Nanobody substitutions at the surface of a DUF192 protein

The surface this nanobody covered, on a DUF192 domain-containing protein from Betaproteobacteria, consisted mostly of loops, bordered by a helix and parts of several strands. All structures and binding effects described here were calculated, and only experiments could confirm them.

Target sequence: MRNSSVLRGLFVAALVWASPAVPACAQELKTVELGIAGHRLVAEVAATQATRTTGLMNRFSLKPDHGMLFVFPEEQPMAFWMHNTYVPLSIAFIAADGHILNIEDMAPLTESTHPSRGQALYALEMKKGWFAERGISAGAQIEGIDKAPKARE

Starting nanobody, numbered sequentially rather than by an antibody scheme: EVQLLESGGGEVQPGGSLRLSCAASGFTISDYHMSWYRQAPGKQREWVSVIFIDGLTLYAESVKGRFTISRDNAKNTLYLQMSSLRAEDTAVYYCVRIRRGIRYLTRDTPDYWGQGTLVTVKP

The two are predicted to dock like this:
């Protein structure tokens, strides 16, 4: 009779299902769609200390109109640099109300610092030149930023 | 053994000046971004000023124009010159080292903290 074989098959399937659910190092970041001055982009959201620390380090390219949105727990002055970051980037520092404070161009693999001009809650990294090519500058409002996940520590 | 030893705190009248010092040992300060943080009673620790490896300095808006961060690499010592002090500047001030391998500076980036030195601005 094959009754015990069928029962064991069902138990094995249930047991196997429980173990390998979450390889944390392979988890893709959530994305958010943002709009700035009629231009759309898709940003990976770095809302934890671990994901913000990694950022775009060791990336060698970005998809067109793709970037990374860093989300911090509170408004504060901040500065960025290009440690282990190969893609040339522009960074927009963004206040809690969603307006751009300033934009800085950042050369790959440099330790030169790029400060926010004021209290920022977000930083948006795009390929170098993305903002300037679209006429985007300080004061521009980011649409959709309120839909980004809040910072989690 | 990394150590950060602050000194120079004390009581001062409004409008007065103090210079804080931080003697570092166990590492070379010119190899790191170095910073001053403070914690006022009942508040979170907050960033005050930073001096980067390349010598660029940044200041929190609340202290800009009144505080000057500097370092003496030969003495392995970090400084904070404070002037035009206000009651709101009353806090424990911390010398901190910023971890390497990170791309940004915020409240949560330090990897070593000094013990702190108390600055009291009397009303």
């Amino acid at each position: 009779m094959r009754n015990s074989s069928v029962l064991r098959g069902l138990f094995v399937a249930a047991l196997v299902w429980a173990s390998p659910a979450v390889p944390a190092c392979a988890q893709e970041l959530k994305t958010v769609e943002l709009g700035i001055a009629g231009h759309r982009l898709v940003a990976e959201v770095a809302a934890t200390q671990a994901t913000r620390t990694t950022g775009l380090m060791n990336r060698f390219s970005l998809k067109p109109d793709h970037g990374m949105l860093f989300v911090f727990p509170e408004e504060q002055p901040m500065a960025f640099w290009m440690h282990n970051t190969y893609v040339p980037l522009s960074i927009a520092f963004i206040a809690a109300d969603g307006h751009i404070l300033n934009i800085e161009d950042m050369a790959p693999l440099t330790e030169s610092t790029h400060p926010s001009r004021g209290q920022a809650l977000y930083a948006l990294e795009m390929k170098k030149g993305w903002f300037a090519e679209r006429g985007i500058s300080a004061g521009a409002q980011i649409e959709g930023i309120d839909k980004a996940p809040k910072a989690r520590e | 053994e990394v150590q950060l030893l602050e000194s120079g705190g004390g009581e001062v009248q409004p409008g007065g000046s103090l210079r804080l010092s931080c003697a570092a040992s166990g590492f070379t300060i010119s190899d790191y971004h170095m910073s001053w943080y403070r914690q006022a009673p009942g508040k979170q620790r907050e960033w005050v000023s930073v001096i980067f490896i390349d010598g660029l300095t940044l200041y929190a808006e609340s202290v800009k124009g009144r505080f000057t961060i500097s370092r003496d690499n030969a003495k392995n010592t970090l400084y904070l010159q404070m002037s035009s002090l206000r009651a709101e500047d009353t806090a424990v001030y911390y010398c901190v080292r910023i971890r390497r391998g990170i791309r940004y500076l915020t409240r949560d980036t330090p990897d070593y903290w000094g013990q702190g030195t108390l600055v009291t601005v009397k009303p």

Initially, binder CDR3 residues 102 to 107 lay along the target's 72 to 85 stretch, making backbone hydrogen bonds to it. Binder H33 touched target W81, while CDR2 reached toward target T113 and P115. Each design was made from the running best and compared with it.

With R103->N in CDR3, predicted affinity decreased. The arginine had formed a salt bridge with target E125 and hydrogen bonds to target T85 and the W81 backbone. Asparagine could not be placed reliably, but it probably lacked the reach and charge to take over.

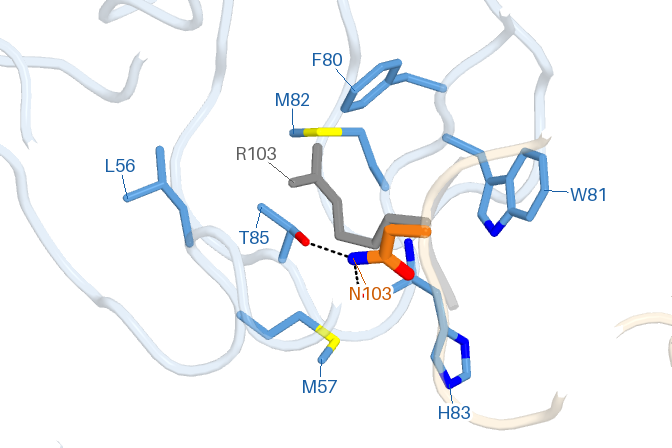
Binder R103->N, with the old side chain in gray, the new one in orange, and target residues including M57, W81 and T85 in blue. Throughout, dashed lines are the polar contacts of just the one model drawn; the text follows the consensus of the predictions, so the two can differ.

T106->M in CDR3 made the modelled interaction stronger and gave a new running best. Threonine had touched target F72, Q76 and M78, whereas methionine lay against P77 and M78, a reasonable setting for a flexible nonpolar side chain. Binder D54 also gained a hydrogen bond to target T113, so some of the benefit may have arisen elsewhere.

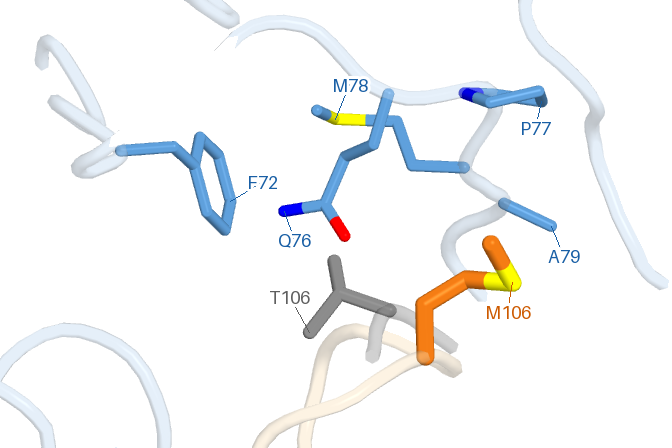
Binder T106->M beside target F72, Q76, P77 and M78.

The neighboring substitution L105->W was computed to be favorable and was carried forward. Both residues paired with the target A79 backbone and touched W81, but tryptophan exchanged packing against target A79 and T113 for P77 and M78. Its broad ring plausibly covered this nonpolar stretch more fully.

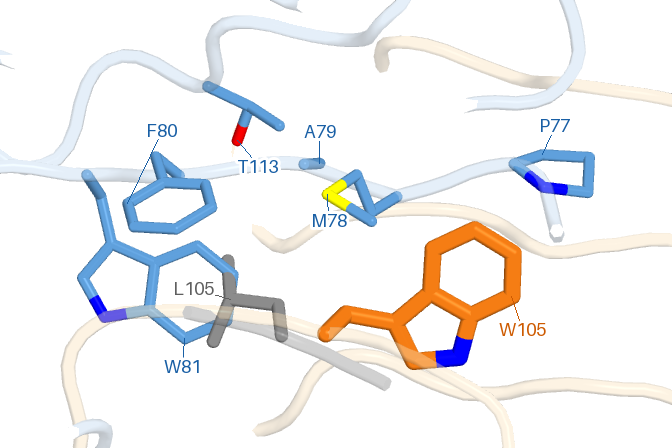
Binder L105->W among target P77, M78, A79 and W81.

The R103->F/W105->Y design scored far below the running best. The binder shifted: its F103 sat against target R52, T53, F72 and F80, without arginine's polar bonds, and its Y105 moved to target F72, P73 and Q76, losing the A79 backbone pairing. The loss could not be divided between the substitutions.

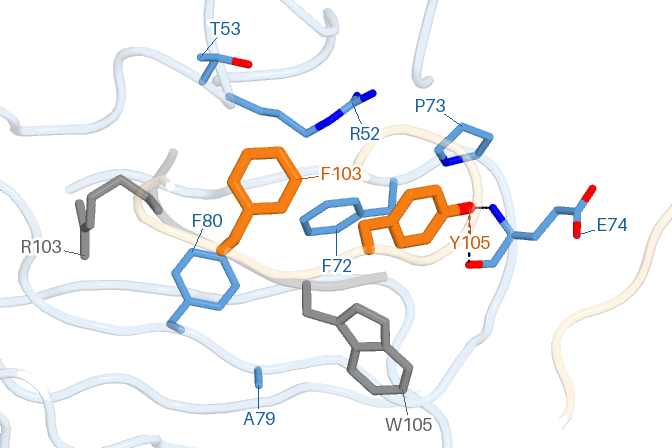
Binder R103->F/W105->Y with target R52, T53, F72, P73 and F80.

A design carrying R103->V was predicted to bind more weakly. Valine made backbone hydrogen bonds with target T53 and W81 and touched M57 and F70, but the bonds to target T85 and E125 disappeared. Nonpolar contact apparently did not compensate for arginine's charged tip.

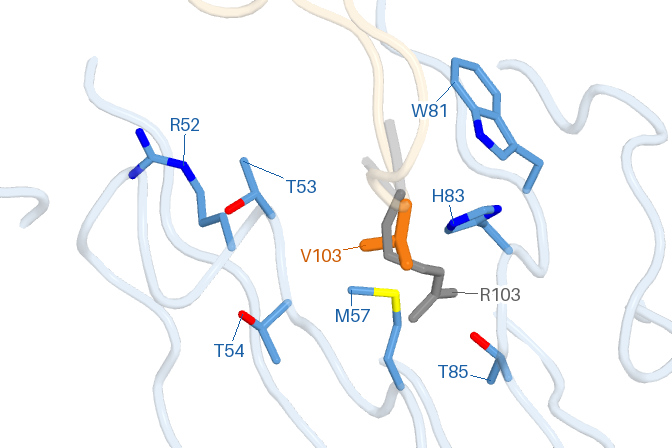
Binder R103->V near target T53, M57, W81 and T85.

Predicted affinity fell sharply with W105->E. Glutamate preserved the backbone bond to target A79 but gave up the ring's contacts with target P77, M78 and W81. That suggested the side chain mattered in its own right, and a carboxylate is costly to strip of water beside nonpolar groups.

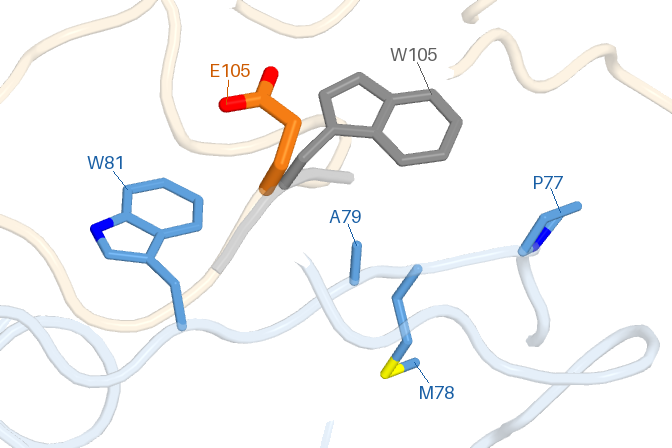
Binder W105->E facing target P77, M78, A79 and W81.

H33->Y/R99->M, in CDR1 and CDR3, made the modelled interaction much weaker. Tyrosine kept histidine's contact with target W81 and added a hydrogen bond to target E111. Binder position 99 only grazed the target helix, before and after. These contacts did not explain so large a loss.

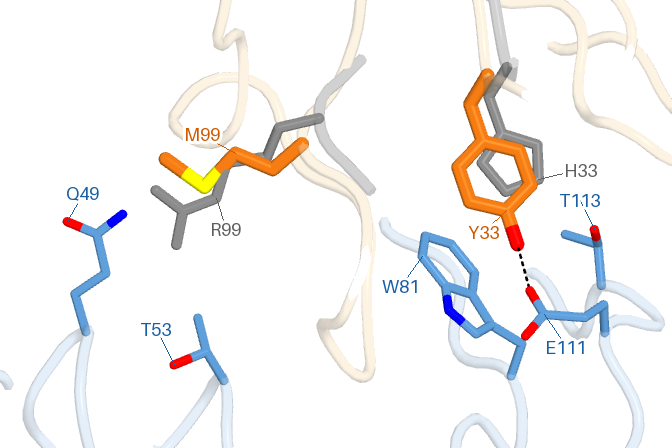
Binder H33->Y/R99->M with target Q49, T53, W81 and E111.

The combination H33->F/W105->F was computed to be strongly unfavorable. Binder F33 still touched target W81 and added T113, while F105 kept the backbone pairing but lost tryptophan's packing against target P77, M78 and W81. The smaller ring at 105 was a plausible cause, although neither substitution was tested alone.

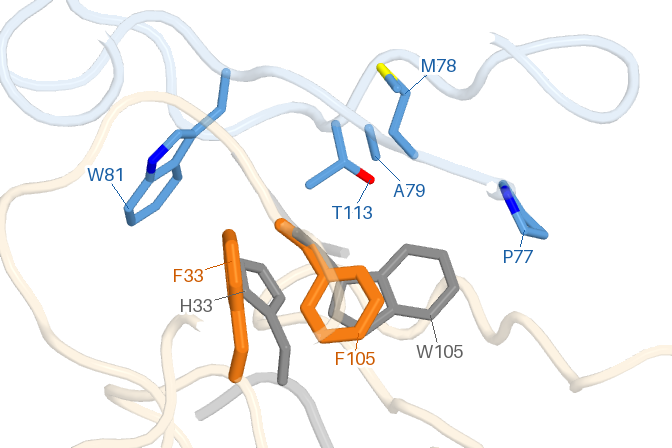
Binder H33->F/W105->F beside target P77, M78, W81 and T113.

I102->N in CDR3 left predicted affinity essentially unchanged, and isoleucine stayed. Either residue touched target T53 and hydrogen-bonded to target W81 through its own backbone, which may be why a polar side chain was tolerated.

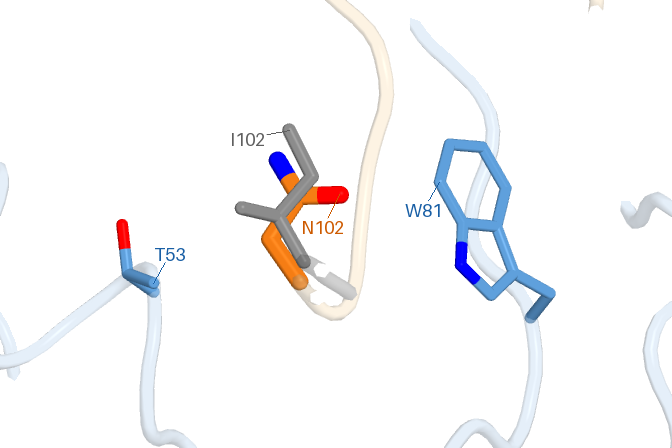
Binder I102->N next to target T53 and W81.

With W105->V/M106->T, the nanobody was predicted to bind far more weakly. Valine touched target A79 and W81 but did not reach P77 or M78. Threonine retained the contacts methionine then had with target F72 and Q76, and added M78. CDR2 also lost contacts with target T113 and P115. Removing the large ring seemed the likelier cause, though this pair could not establish it.

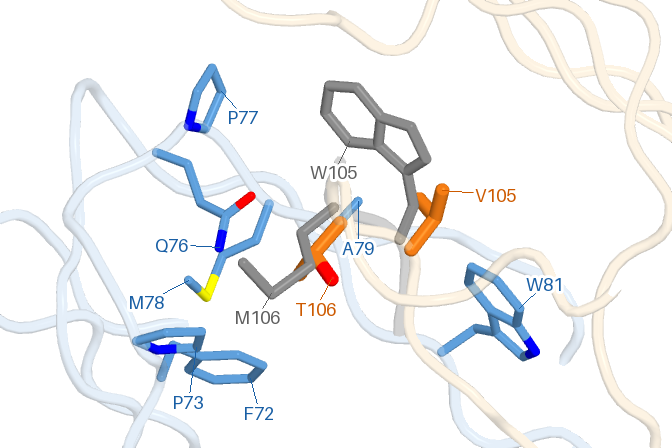
Binder W105->V/M106->T with target F72, Q76, P77, M78 and W81.

R107->G in CDR3 scored above the running best and replaced it. Arginine had made a salt bridge with target E74, along with packing and a backbone hydrogen bond to target Q76, whereas glycine merely brushed Q76. The contacts offered no explanation for the gain, but the salt bridge was evidently dispensable in the model.

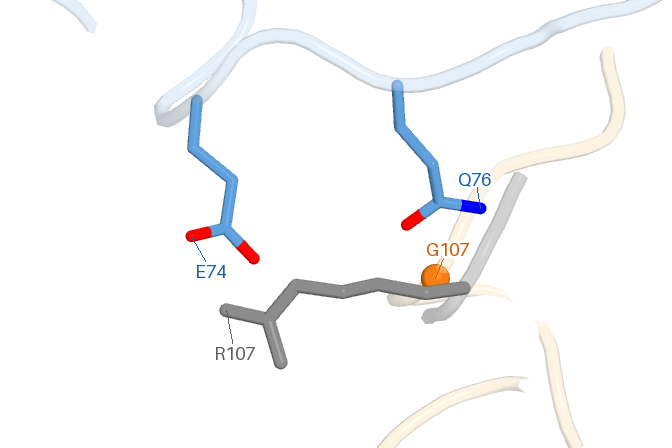
Binder R107->G near target E74 and Q76.

The modelled interaction became much weaker with R103->S. Serine held only the backbone pairing with target W81, losing the packing against target T53, M57 and T85 as well as arginine's side-chain bonds. A short hydroxyl presumably could not span the distance to target T85 and E125.

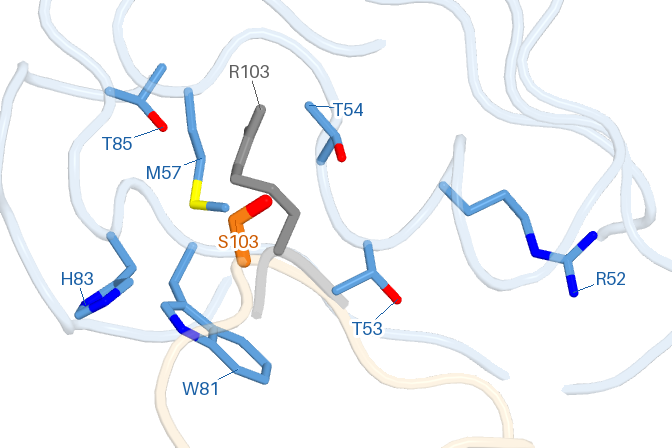
Binder R103->S among target T53, M57, W81 and T85.

M106->T/G107->L increased predicted affinity, and both substitutions entered the running best. Leucine restored the backbone hydrogen bond to target Q76 that glycine had lacked, and rested against Q76 and P77. Threonine kept methionine's contacts with target F72, Q76 and M78 but dropped P73. Leucine's nonpolar fit against the proline may have helped, but its contribution was not isolated.

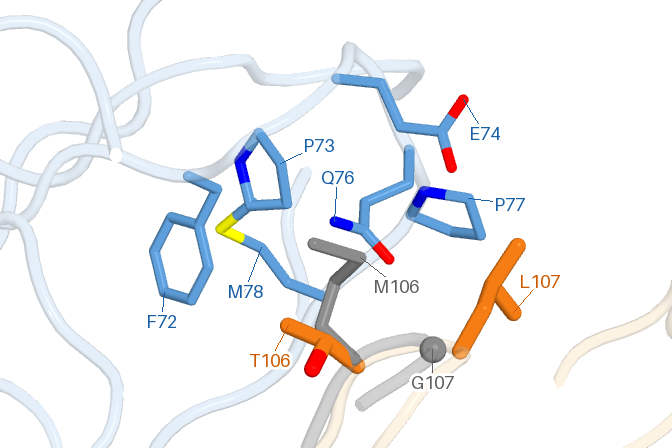
Binder M106->T/G107->L along target F72, Q76, P77 and M78.

R99->L was computed to be roughly neutral and was not kept. By then the arginine made a hydrogen bond to target T53, while leucine found no lasting contact. That bond therefore appeared to contribute little.

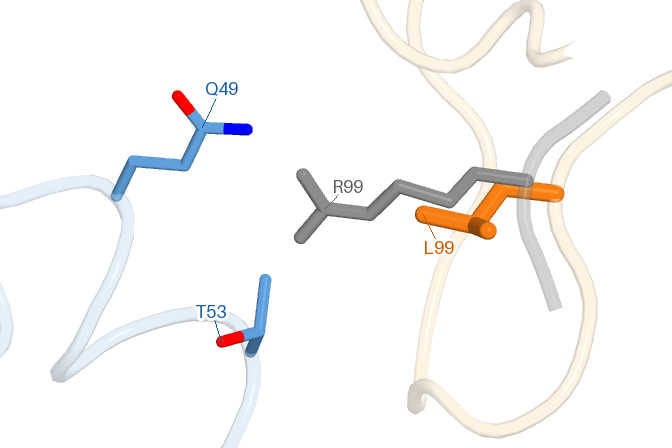
Binder R99->L beside target Q49 and T53.

The design with F52->G in CDR2 scored far below the running best. Phenylalanine had rested against target A79 and T113, and the position of the glycine was uncertain. Removing the ring probably cost that packing and may have loosened the loop.

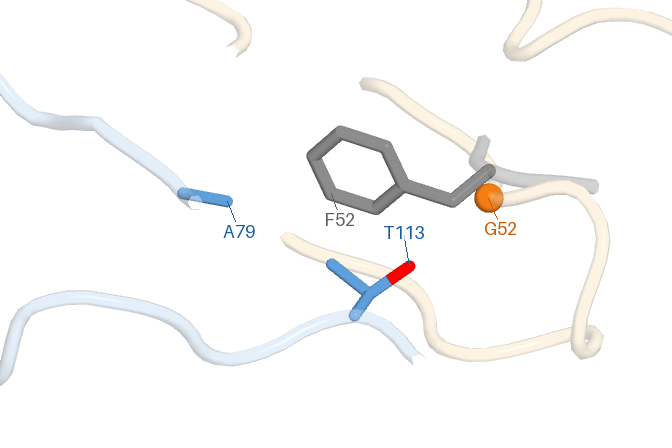
Binder F52->G near target A79 and T113.

The overall best was the design produced by M106->T/G107->L. Since position 106 had returned to threonine, it differed from the start only by L105->W/R107->L. It was predicted to bind far more tightly than the starting nanobody, and its interface was modelled with confidence.

Final sequence: EVQLLESGGGEVQPGGSLRLSCAASGFTISDYHMSWYRQAPGKQREWVSVIFIDGLTLYAESVKGRFTISRDNAKNTLYLQMSSLRAEDTAVYYCVRIRRGIRYWTLDTPDYWGQGTLVTVKP

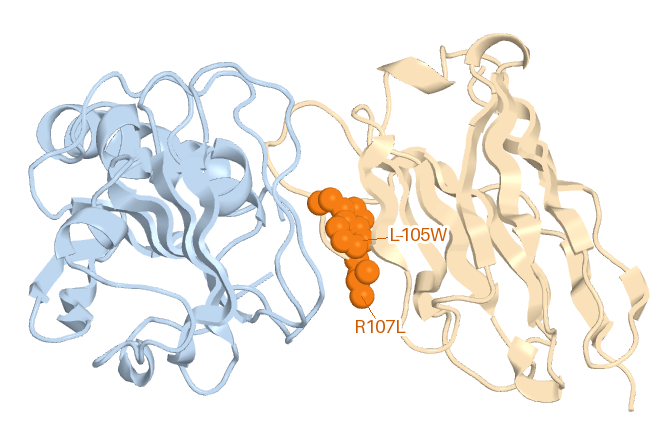
The final complex, with the target in pale blue, the binder in pale orange, and the side chains from L105->W/R107->L as orange spheres.

Against this target, the predictions favored a CDR3 that paired its backbone with target A79 and W81 and added well-matched side chains. Binder position 103 preferred the long, positive arginine that reached target T85 and E125. Position 105 preferred tryptophan, spread across target P77, M78 and W81. At binder 107, the best design had leucine against target Q76 and P77, while threonine and methionine each appeared in improved designs at 106. Outside CDR3, the predictions favored keeping the ring of binder F52 against target A79 and T113.

Binder positions 99 and 102 each tolerated the single substitution tried there. The predictions argued against shorter neutral residues at binder 103, smaller or acidic residues at 105, and glycine at 52. Keeping binder H33 beside target W81 was the cautious choice, since larger rings there appeared only in paired substitutions with much lower predicted affinity.